Nanobody variants against a bacterial polymerase beta nucleotidyltransferase domain-containing protein

How does a binder hold a surface where oily side chains sit among charged ones? Covering nonpolar groups releases water favorably, but covering a charge is costly unless it finds a partner. A mostly helical site on the target, a bacterial polymerase beta nucleotidyltransferase domain-containing protein, poses this problem to a nanobody.

Target sequence: MQRLLTENIDRIRALCISYNVKSLFAFGSVCTDRFNEESDVDLLISFNPMEYGEYADTYFELAEKFENLLHRPVDLVTDKSLSNPYFIESINQTKTLIYGA

Starting nanobody sequence: QVQLVETGGGLVQPGGSLRLSCTASGYTSGALSENWVRQAPGKGLEWLSGILWILGGTYYVDSVKGRFTISRDNAKNTLYLQMNSLQPDDTAVYFCARIDTGPDGGDIRLYWGQGTQVTVSS

Backbone model:
């Protein structure tokens, strides 16, 4: 796991708790030695069921919080956007659990 | 700055009850959540329950659902954890934890209390 993630792991998990996240994985270059200062951070997220507020507002607010915390662009992918089998396989080859079960 | 002080821990027999209190003081703005977390001897932190300010509502981990109840008194700025049906494996130091944003909304600030010991033993 990249030092960017491990140095911020407590704050990442605090955001996950506060935004009702079920699971969070890192994937893509942030899980490899190709990660650099220009790389985006690719995250795969799943939320617990939401009873109040809008899902879309929660998603965008959390993405903004992650970007502010990590000081770089974050690509926050949900399971709803996982329909391309080549993309799914790429995620599965690199993904690393950050939060949840 | 937020300061958190837990009280209400102690020794209790199996099946007993305790109510923990966490009183917050200092300047508060941008709260994301208020939480109870425990650490059993030789174990890591377990986030048990919280009030989620952004979403509204509460959460509980499965191991405490039905036995523990989180609540808040806004006038006293105090978070509570009512713990019923306590068992020996509930023995731990219990912390309150508050997660805030900074003044500009970009920082994440995690505040911890000092912890209060709960011991469940016959």
């Amino acid at each position: 796991m990249q030092r960017l993630l491990t140095e911020n792991i407590d704050r990442i998990r605090a955001l996950c708790i506060s935004y009702n996240v079920k699971s969070l994985f890192a994937f893509g270059s942030v899980c490899t030695d190709r990660f650099n200062e220009e790389s985006d951070v690719d995250l795969l997220i799943s939320f617990n069921p939401m009873e109040y507020g809008e899902y879309a507002d929660t998603y965008f607010e959390l993405a903004e919080k992650f970007e502010n915390l990590l000081h770089r662009p974050v690509d926050l992918v949900t399971d709803k956007s996982l329909s391309n089998p080549y993309f799914i396989e790429s995620i599965n080859q690199t993904k690393t659990l950050i939060y949840g079960a | 700055q937020v300061q958190l002080v837990e009280t209400g821990g102690g020794l209790v027999q199996p099946g007993g009850s305790l109510r923990l209190s966490c009183t917050a003081s200092g300047y508060t703005s941008g709260a994301l959540s208020e939480n109870w977390v425990r650490q059993a001897p030789g174990k890591g932190l377990e986030w048990l329950s919280g009030i989620l300010w952004i979403l509204g509502g509460t959460y509980y981990v499965d191991s405490v659902k039905g036995r523990f109840t989180i609540s808040r008194d806004n006038a006293k700025n105090t978070l509570y954890l009512q713990m019923n049906s306590l068992q020996p494996d509930d023995t731990a130091v219990y912390f309150c934890a508050r997660i805030d944003t900074g003044p500009d909304g970009g920082d994440i600030r995690l505040y911890w209390g000092q912890g209060t010991q709960v011991t469940v033993s016959s």

All structures and outcomes here are computed predictions, and none has been measured in an experiment. Residues are numbered sequentially along each chain, without an antibody numbering scheme. Each design is made from, and compared with, the parent sequence, meaning the best design so far.

1. What does Ile108→Arg do in the binder's CDR3 loop? Predicted binding is reduced, and the starting sequence remains the parent. Ile108 rests against target Arg11 and Leu15 and makes a backbone hydrogen bond to Arg11. With arginine, the nanobody cannot be placed reliably. A positive charge beside target Arg11 is a plausible cause, as is the loss of nonpolar packing.

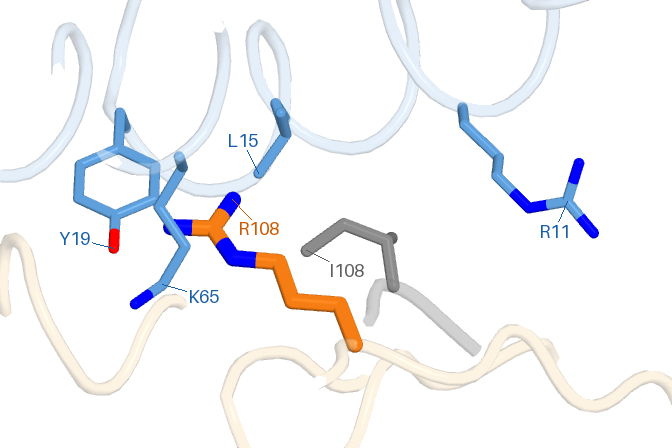
Ile108→Arg is overlaid on the parent's pose near target Arg11 and Leu15, with the old side chain gray, the new one orange and target residues blue. Dashes in these pictures mark polar contacts in a single prediction; a bond that most other predictions lack is treated as absent in the text.

2. How do Leu32→Tyr in CDR1 and Leu52→Asp in CDR2 fare together? The pair is computed to be unfavorable and is dropped. Both leucines lie against target Ser18, and Leu52 also meets target Asn20. The variant has no dependable modelled pose, so added bulk at one position cannot be separated from added charge at the other.

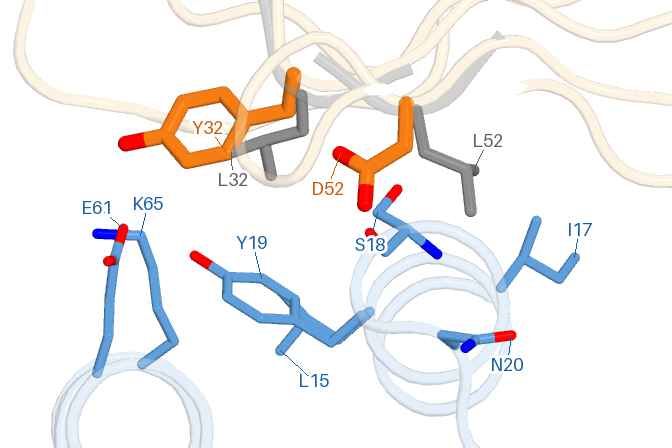
Leu32→Tyr and Leu52→Asp are overlaid on the parent's pose near target Ser18, Tyr19 and Asn20.

3. What follows from Gly105→Asp in CDR3? The predicted effect is positive, and this design becomes the parent sequence. Glycine only grazes target Lys65, whereas aspartate settles against target Asn68. Adding a side chain probably lets the loop reach a polar neighbor that glycine cannot.

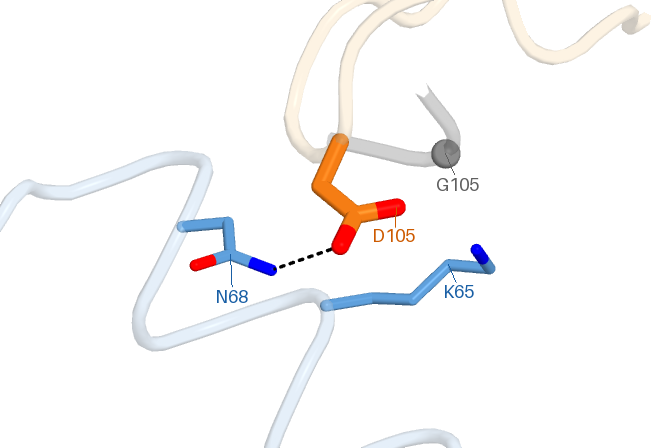
Gly105→Asp is shown with target Lys65 and Asn68.

4. What happens with Gly57→Arg in CDR2? Predicted binding is improved, and the mutation is carried forward. Glycine has no lasting contact, but arginine forms a salt bridge with target Glu54 and a hydrogen bond to the backbone of target Pro49. Binder Leu55 loses its contact with target Thr58, a cost that the new polar interactions appear to outweigh.

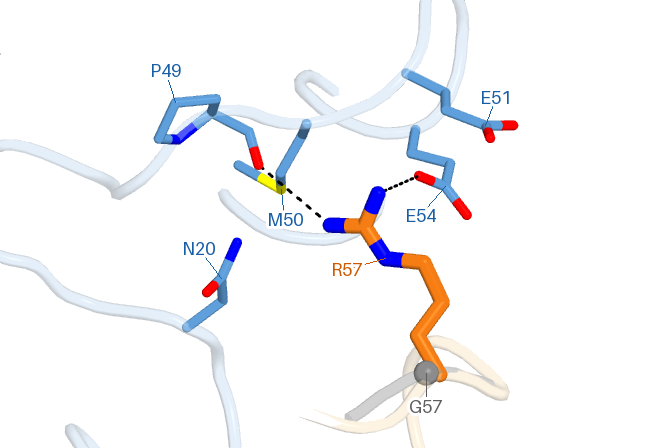
Gly57→Arg is shown with target Pro49, Glu51 and Glu54.

5. How does Tyr59→Val in CDR2 compare? It is superior by the score and joins the parent sequence. Tyrosine only brushes target Ile17, and valine only brushes target Asn20, so the larger changes lie elsewhere. Binder Leu32 gains target Tyr19, and binder Ile54 gains target Asp57 and Thr58. Meanwhile, binder Leu55 leaves target Tyr19 and Met50, and binder Arg57 loses its hydrogen bond to target Pro49. The smaller side chain may let the loops settle differently.

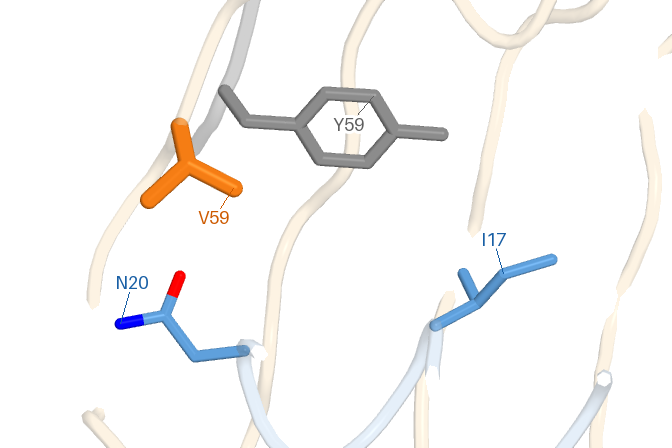
Tyr59→Val is shown with target Ile17 and Asn20.

6. What is the effect of Asp105→Thr in CDR3? Predicted binding is essentially unchanged, and aspartate stays. Both side chains lean on target Asn68, which suggests that reaching this residue matters more than carrying a negative charge.

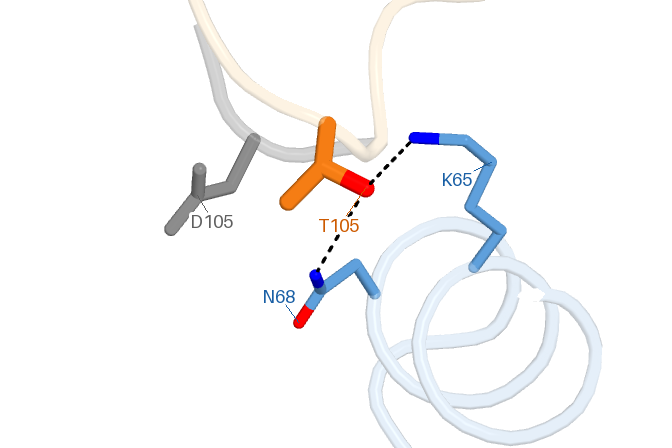
Asp105→Thr is shown with target Lys65 and Asn68.

7. What comes of Leu55→Arg in CDR2? The design is inferior by the score, so leucine is retained. Leucine sits against target Asn20 and Glu54. Arginine keeps the latter contact and adds a salt bridge to target Asp57 and a hydrogen bond to the backbone of target Gly53. These additions may not repay the lost Asn20 contact and the cost of stripping water from a charged group.

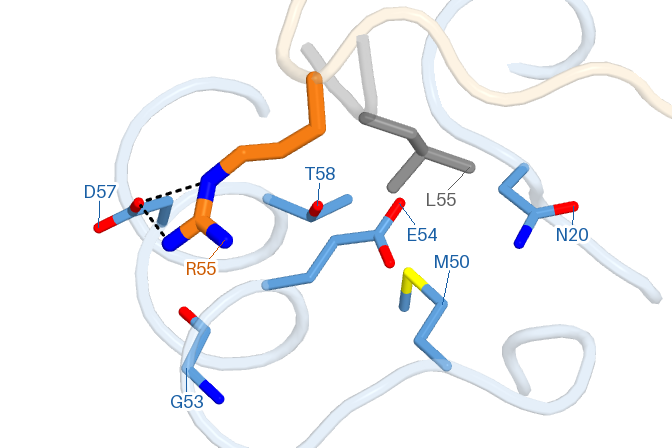
Leu55→Arg is shown with target Asn20, Gly53, Glu54 and Asp57.

8. And what about Leu55→Pro at the same position? The predicted effect is strongly negative, and the parent sequence stands. Proline touches target Asn20, Met50 and Glu54, and binder Arg57 regains its hydrogen bond to target Pro49. However, binder Leu32 loses target Tyr19, and binder Ile54 loses target Asp57 and Thr58. Proline restricts the backbone and may reshape the loop at its neighbors' expense.

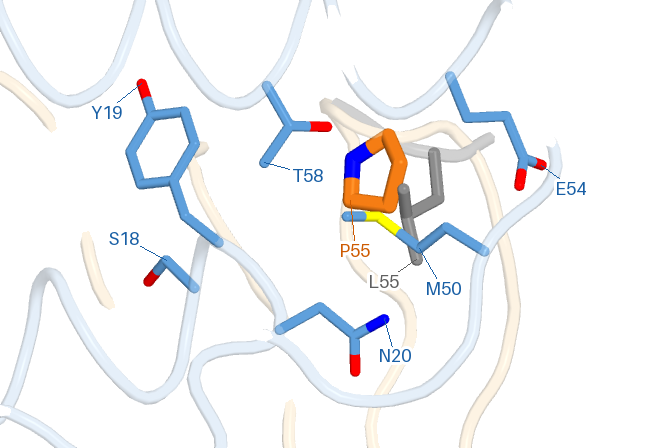
Leu55→Pro is shown with target Asn20, Met50 and Glu54.

9. What do Leu52→Gln and Ile54→Asp do together in CDR2? Predicted binding is greatly reduced, and neither is kept. In the parent, Leu52 covers target Ser18 and Asn20, while Ile54 lies among target Tyr19, Asp57, Thr58 and Glu61. No reliable arrangement emerges for the variant. Aspartate could be repelled by the acidic target residues, although the glutamine may share the blame.

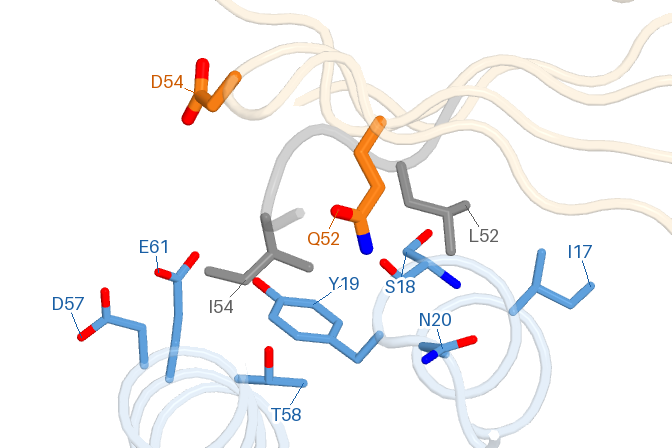
Leu52→Gln and Ile54→Asp are overlaid on the parent's pose near target Ser18, Tyr19, Asp57 and Glu61.

10. How does the binder respond to Arg57→Leu in CDR2? The mutation is computed to be unfavorable, and arginine stays. In the parent it forms salt bridges with target Glu51 and Glu54, whereas leucine only skims target Asn20 and Glu54. Binder Leu55 picks up target Tyr19 and Thr58, but binder Leu32 loses that tyrosine, and binder Ile54 loses target Asp57 and Thr58. The charge pairing probably helps to position the whole loop.

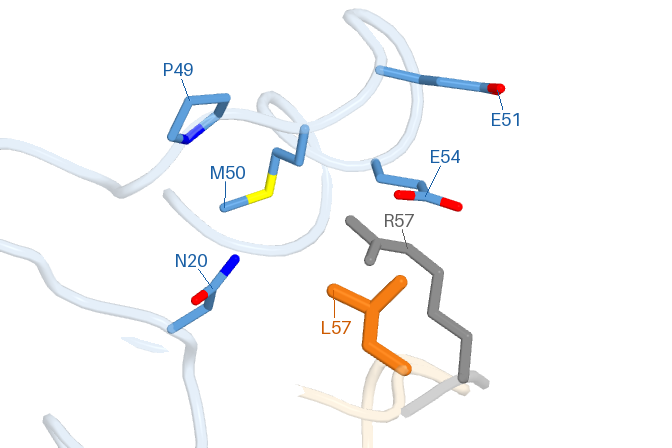
Arg57→Leu is shown with target Asn20, Glu51 and Glu54.

11. What results from Leu32→Ile in CDR1? The design is far inferior by the score and is set aside. Leucine contacts target Tyr19, while isoleucine contacts target Ser18 instead, and binder Ile54 comes away from target Asp57, Thr58 and Glu61. Leucine and isoleucine are isomers, so shape is the likely cause: branching nearer the backbone may shift how the binder sits.

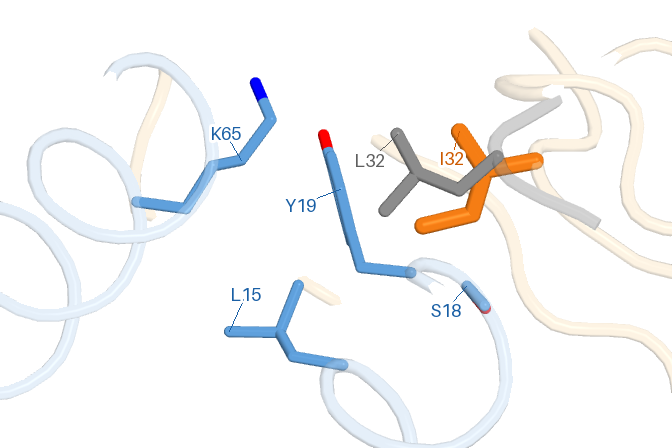
Leu32→Ile is shown with target Ser18 and Tyr19.

12. What does Ile54→Lys do in CDR2? Its predicted effect is negative, and isoleucine remains. Lysine keeps the contacts with target Tyr19 and Glu61 and makes a salt bridge to the glutamate, but it lacks isoleucine's contacts with target Asp57 and Thr58. Despite the acidic surroundings, compact packing seems to be worth more here than a charge pair.

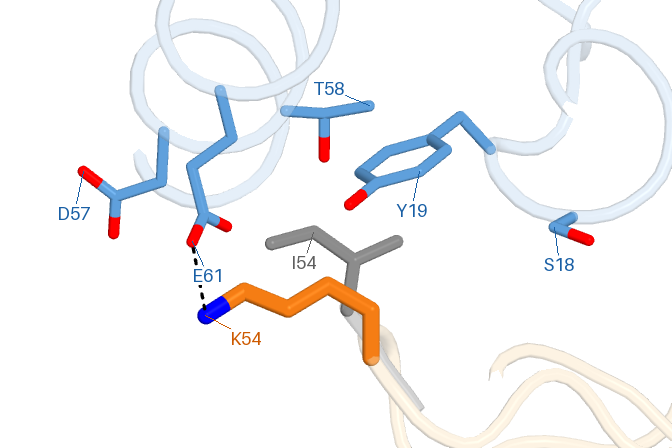
Ile54→Lys is shown with target Tyr19, Asp57, Thr58 and Glu61.

13. How do Asn35→Tyr in CDR1 and Gly106→Ile in CDR3 combine? They are computed to be highly unfavorable and are discarded. Asparagine hardly reaches target Ile17, whereas tyrosine presses against it and hydrogen-bonds to its backbone. Binder position 106 stays marginal, grazing target Asn68 and Leu69 before and only Asn68 after. Binder Asp107 gains a salt bridge to target Arg11, but binder Ile99 loses target Ile17, and binder Ile54 loses target Asp57 and Thr58. The added bulk may displace existing packing, though neither mutation can be singled out.

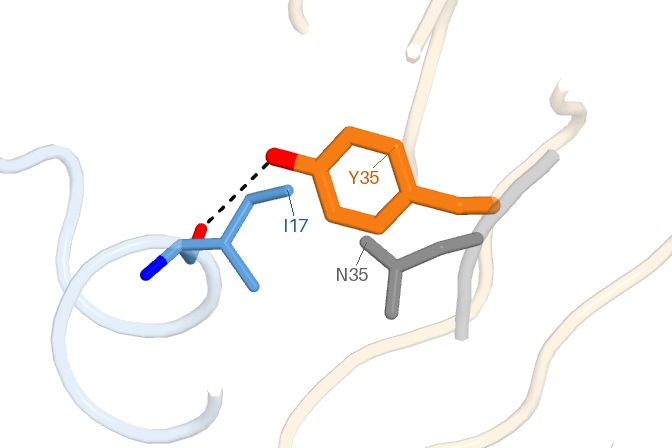
Asn35→Tyr is shown with target Ile17.

14. What happens when Ser33→Tyr in CDR1 accompanies Gly106→Arg in CDR3? Predicted binding is sharply reduced, leaving the parent sequence in place. Ser33 fits against target Ser18 and hydrogen-bonds to it, while Gly106 lightly touches target Asn68 and Leu69. The variant yields no trustworthy pose. Tyrosine may be too large for the serine's place, or the CDR3 loop may need glycine's flexibility.

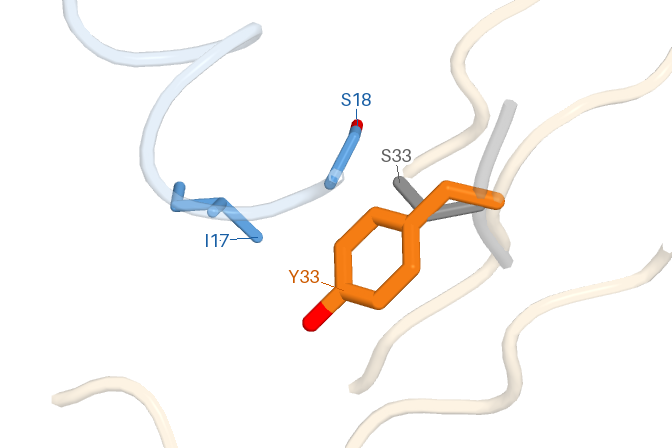
Ser33→Tyr is overlaid on the parent's pose near target Ile17 and Ser18.

15. What about Leu55→Asp in CDR2 with Ile108→Tyr in CDR3? The predicted effect is large and negative, so both are dropped. In the parent, Leu55 meets target Asn20 and Glu54, and Ile108 meets target Arg11 and Leu15. The variant's placement is too uncertain to assign contacts. Repulsion between aspartate and target Glu54, crowding by tyrosine, or both could be responsible.

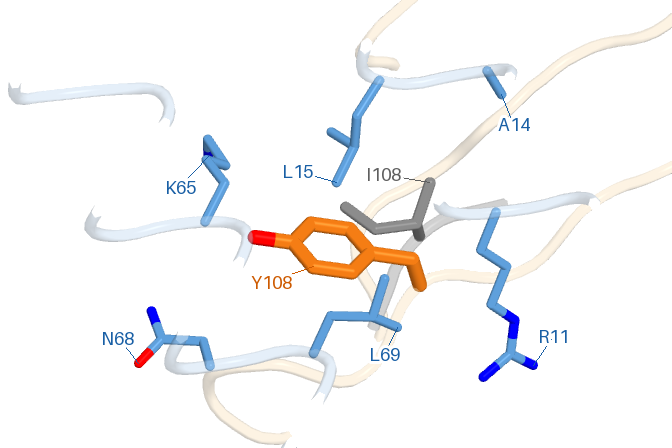
Ile108→Tyr is shown with target Arg11, Ala14 and Leu15.

16. How do Trp53→Arg in CDR2 and Thr101→Glu in CDR3 fare together? The pair is computed to be favorable and enters the parent sequence. Threonine scarcely reaches target Lys65, but glutamate lies against it and forms a salt bridge. Tryptophan has no steady contact, and its replacement brings a positive charge near that same lysine. Binder Leu32 loosens from target Tyr19, and binder framework residue Trp47 loses target Ile17. The salt bridge plausibly outweighs these costs, but neither mutation is tried alone.

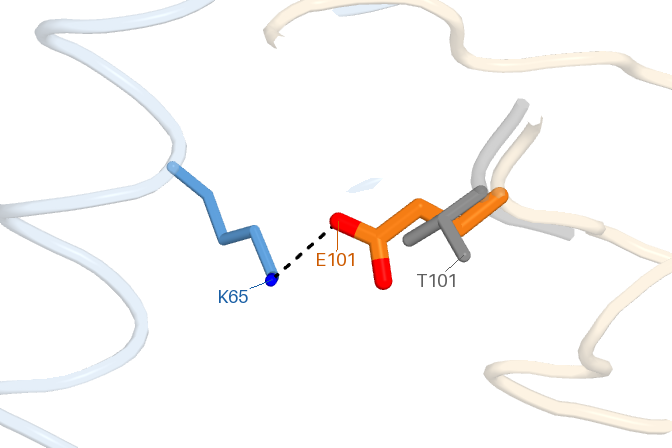
Thr101→Glu is shown with target Lys65.

17. What follows from Leu32→Val in CDR1 and Ile108→Glu in CDR3? The design is much inferior by the score and is not kept. Binder position 32 touches the target only lightly with either residue. Glu108 keeps target Leu15 and pairs with target Lys65, but gives up isoleucine's packing and backbone hydrogen bond with target Arg11. Binder Glu101 loses the lysine, and binder Arg53 is no longer near it. Binder Asp105 pairs with it instead while approaching the like charge of target Glu64, and binder Asp107 pairs with target Arg11. The reshuffled salt bridges apparently fail to replace what is lost, and the valine may also contribute.

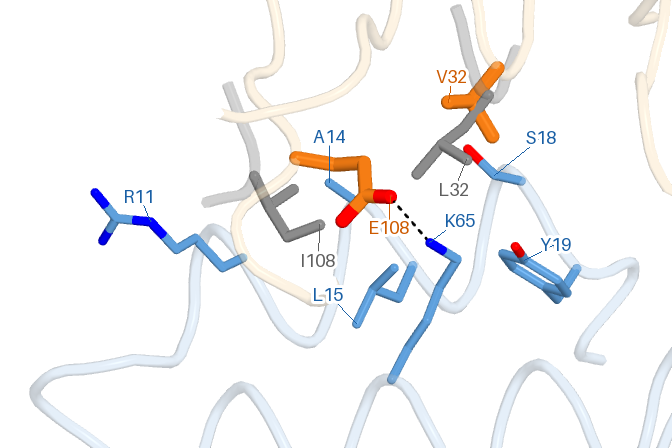
Ile108→Glu and Leu32→Val are shown with target Arg11, Leu15, Tyr19 and Lys65.

18. What is the effect of Arg57→Asn in CDR2? Predicted binding is reduced, and arginine is retained. Asparagine makes no stable contact, so the salt bridges to target Glu51 and Glu54 disappear. Binder Arg53 gains a hydrogen bond to target Tyr19 and a salt bridge to target Glu61, and binder Leu55 reaches target Met50, while binder Asp105 leaves target Asn68. As with leucine, a shorter, neutral side chain seems a poor match for the glutamates.

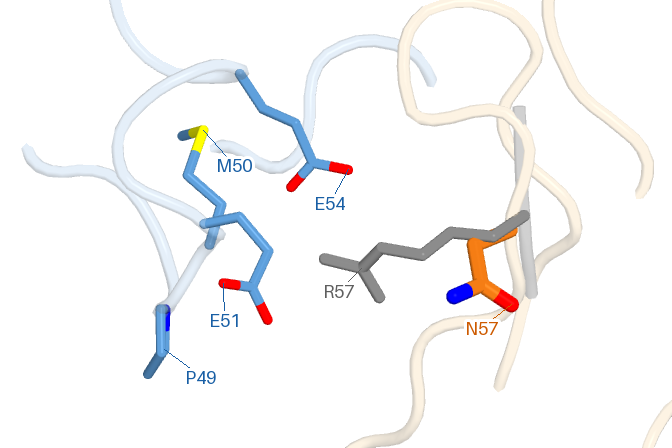
Arg57→Asn is shown with target Glu51 and Glu54.

The best overall is design 16, which carries Trp53→Arg, Gly57→Arg, Tyr59→Val, Thr101→Glu and Gly105→Asp. It is far superior to the start by the score, and its interface is predicted with confidence.

Final nanobody sequence: QVQLVETGGGLVQPGGSLRLSCTASGYTSGALSENWVRQAPGKGLEWLSGILRILGRTVYVDSVKGRFTISRDNAKNTLYLQMNSLQPDDTAVYFCARIDEGPDDGDIRLYWGQGTQVTVSS

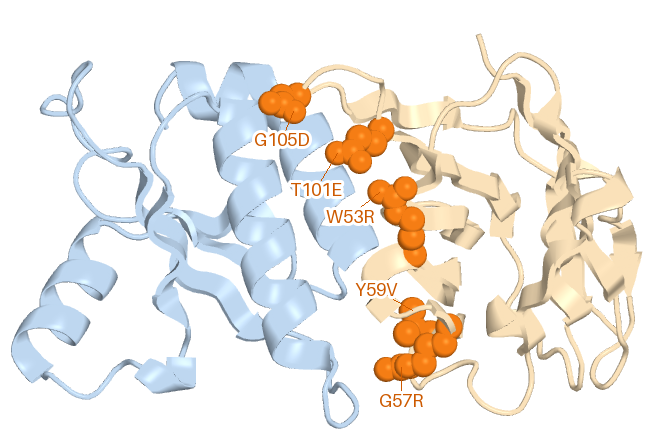
The whole final complex is shown with the target pale blue, the binder pale orange and the side chains that differ from the start as orange spheres.

What does this target want from a binder? The predictions favor aliphatic packing supported by well-placed charges. In CDR2, that means Leu52 against target Ser18 and Asn20, Leu55 against target Asn20 and Glu54, and Ile54 among target Tyr19, Asp57, Thr58 and Glu61. Several inferior designs loosen that isoleucine without mutating it. In CDR3, Ile99, Ile108 and Leu110 cover the target helix around Arg11 and Ala14. In CDR1, the small Ser33 hydrogen-bonds to target Ser18, and leucine is preferred to isoleucine at position 32.

Around these contacts, the predictions favor a long, positive side chain at binder position 57 for target Glu51 and Glu54, and binder Glu101 facing target Lys65, tried only together with binder Arg53. Aspartate or threonine suits binder position 105, and valine is preferred to tyrosine at 59. They disfavor the charges tried at binder positions 54, 55 and 108, proline at 55, and paired bulky replacements at 106 and either 33 or 35. A new salt bridge is not expected to help when it costs established packing.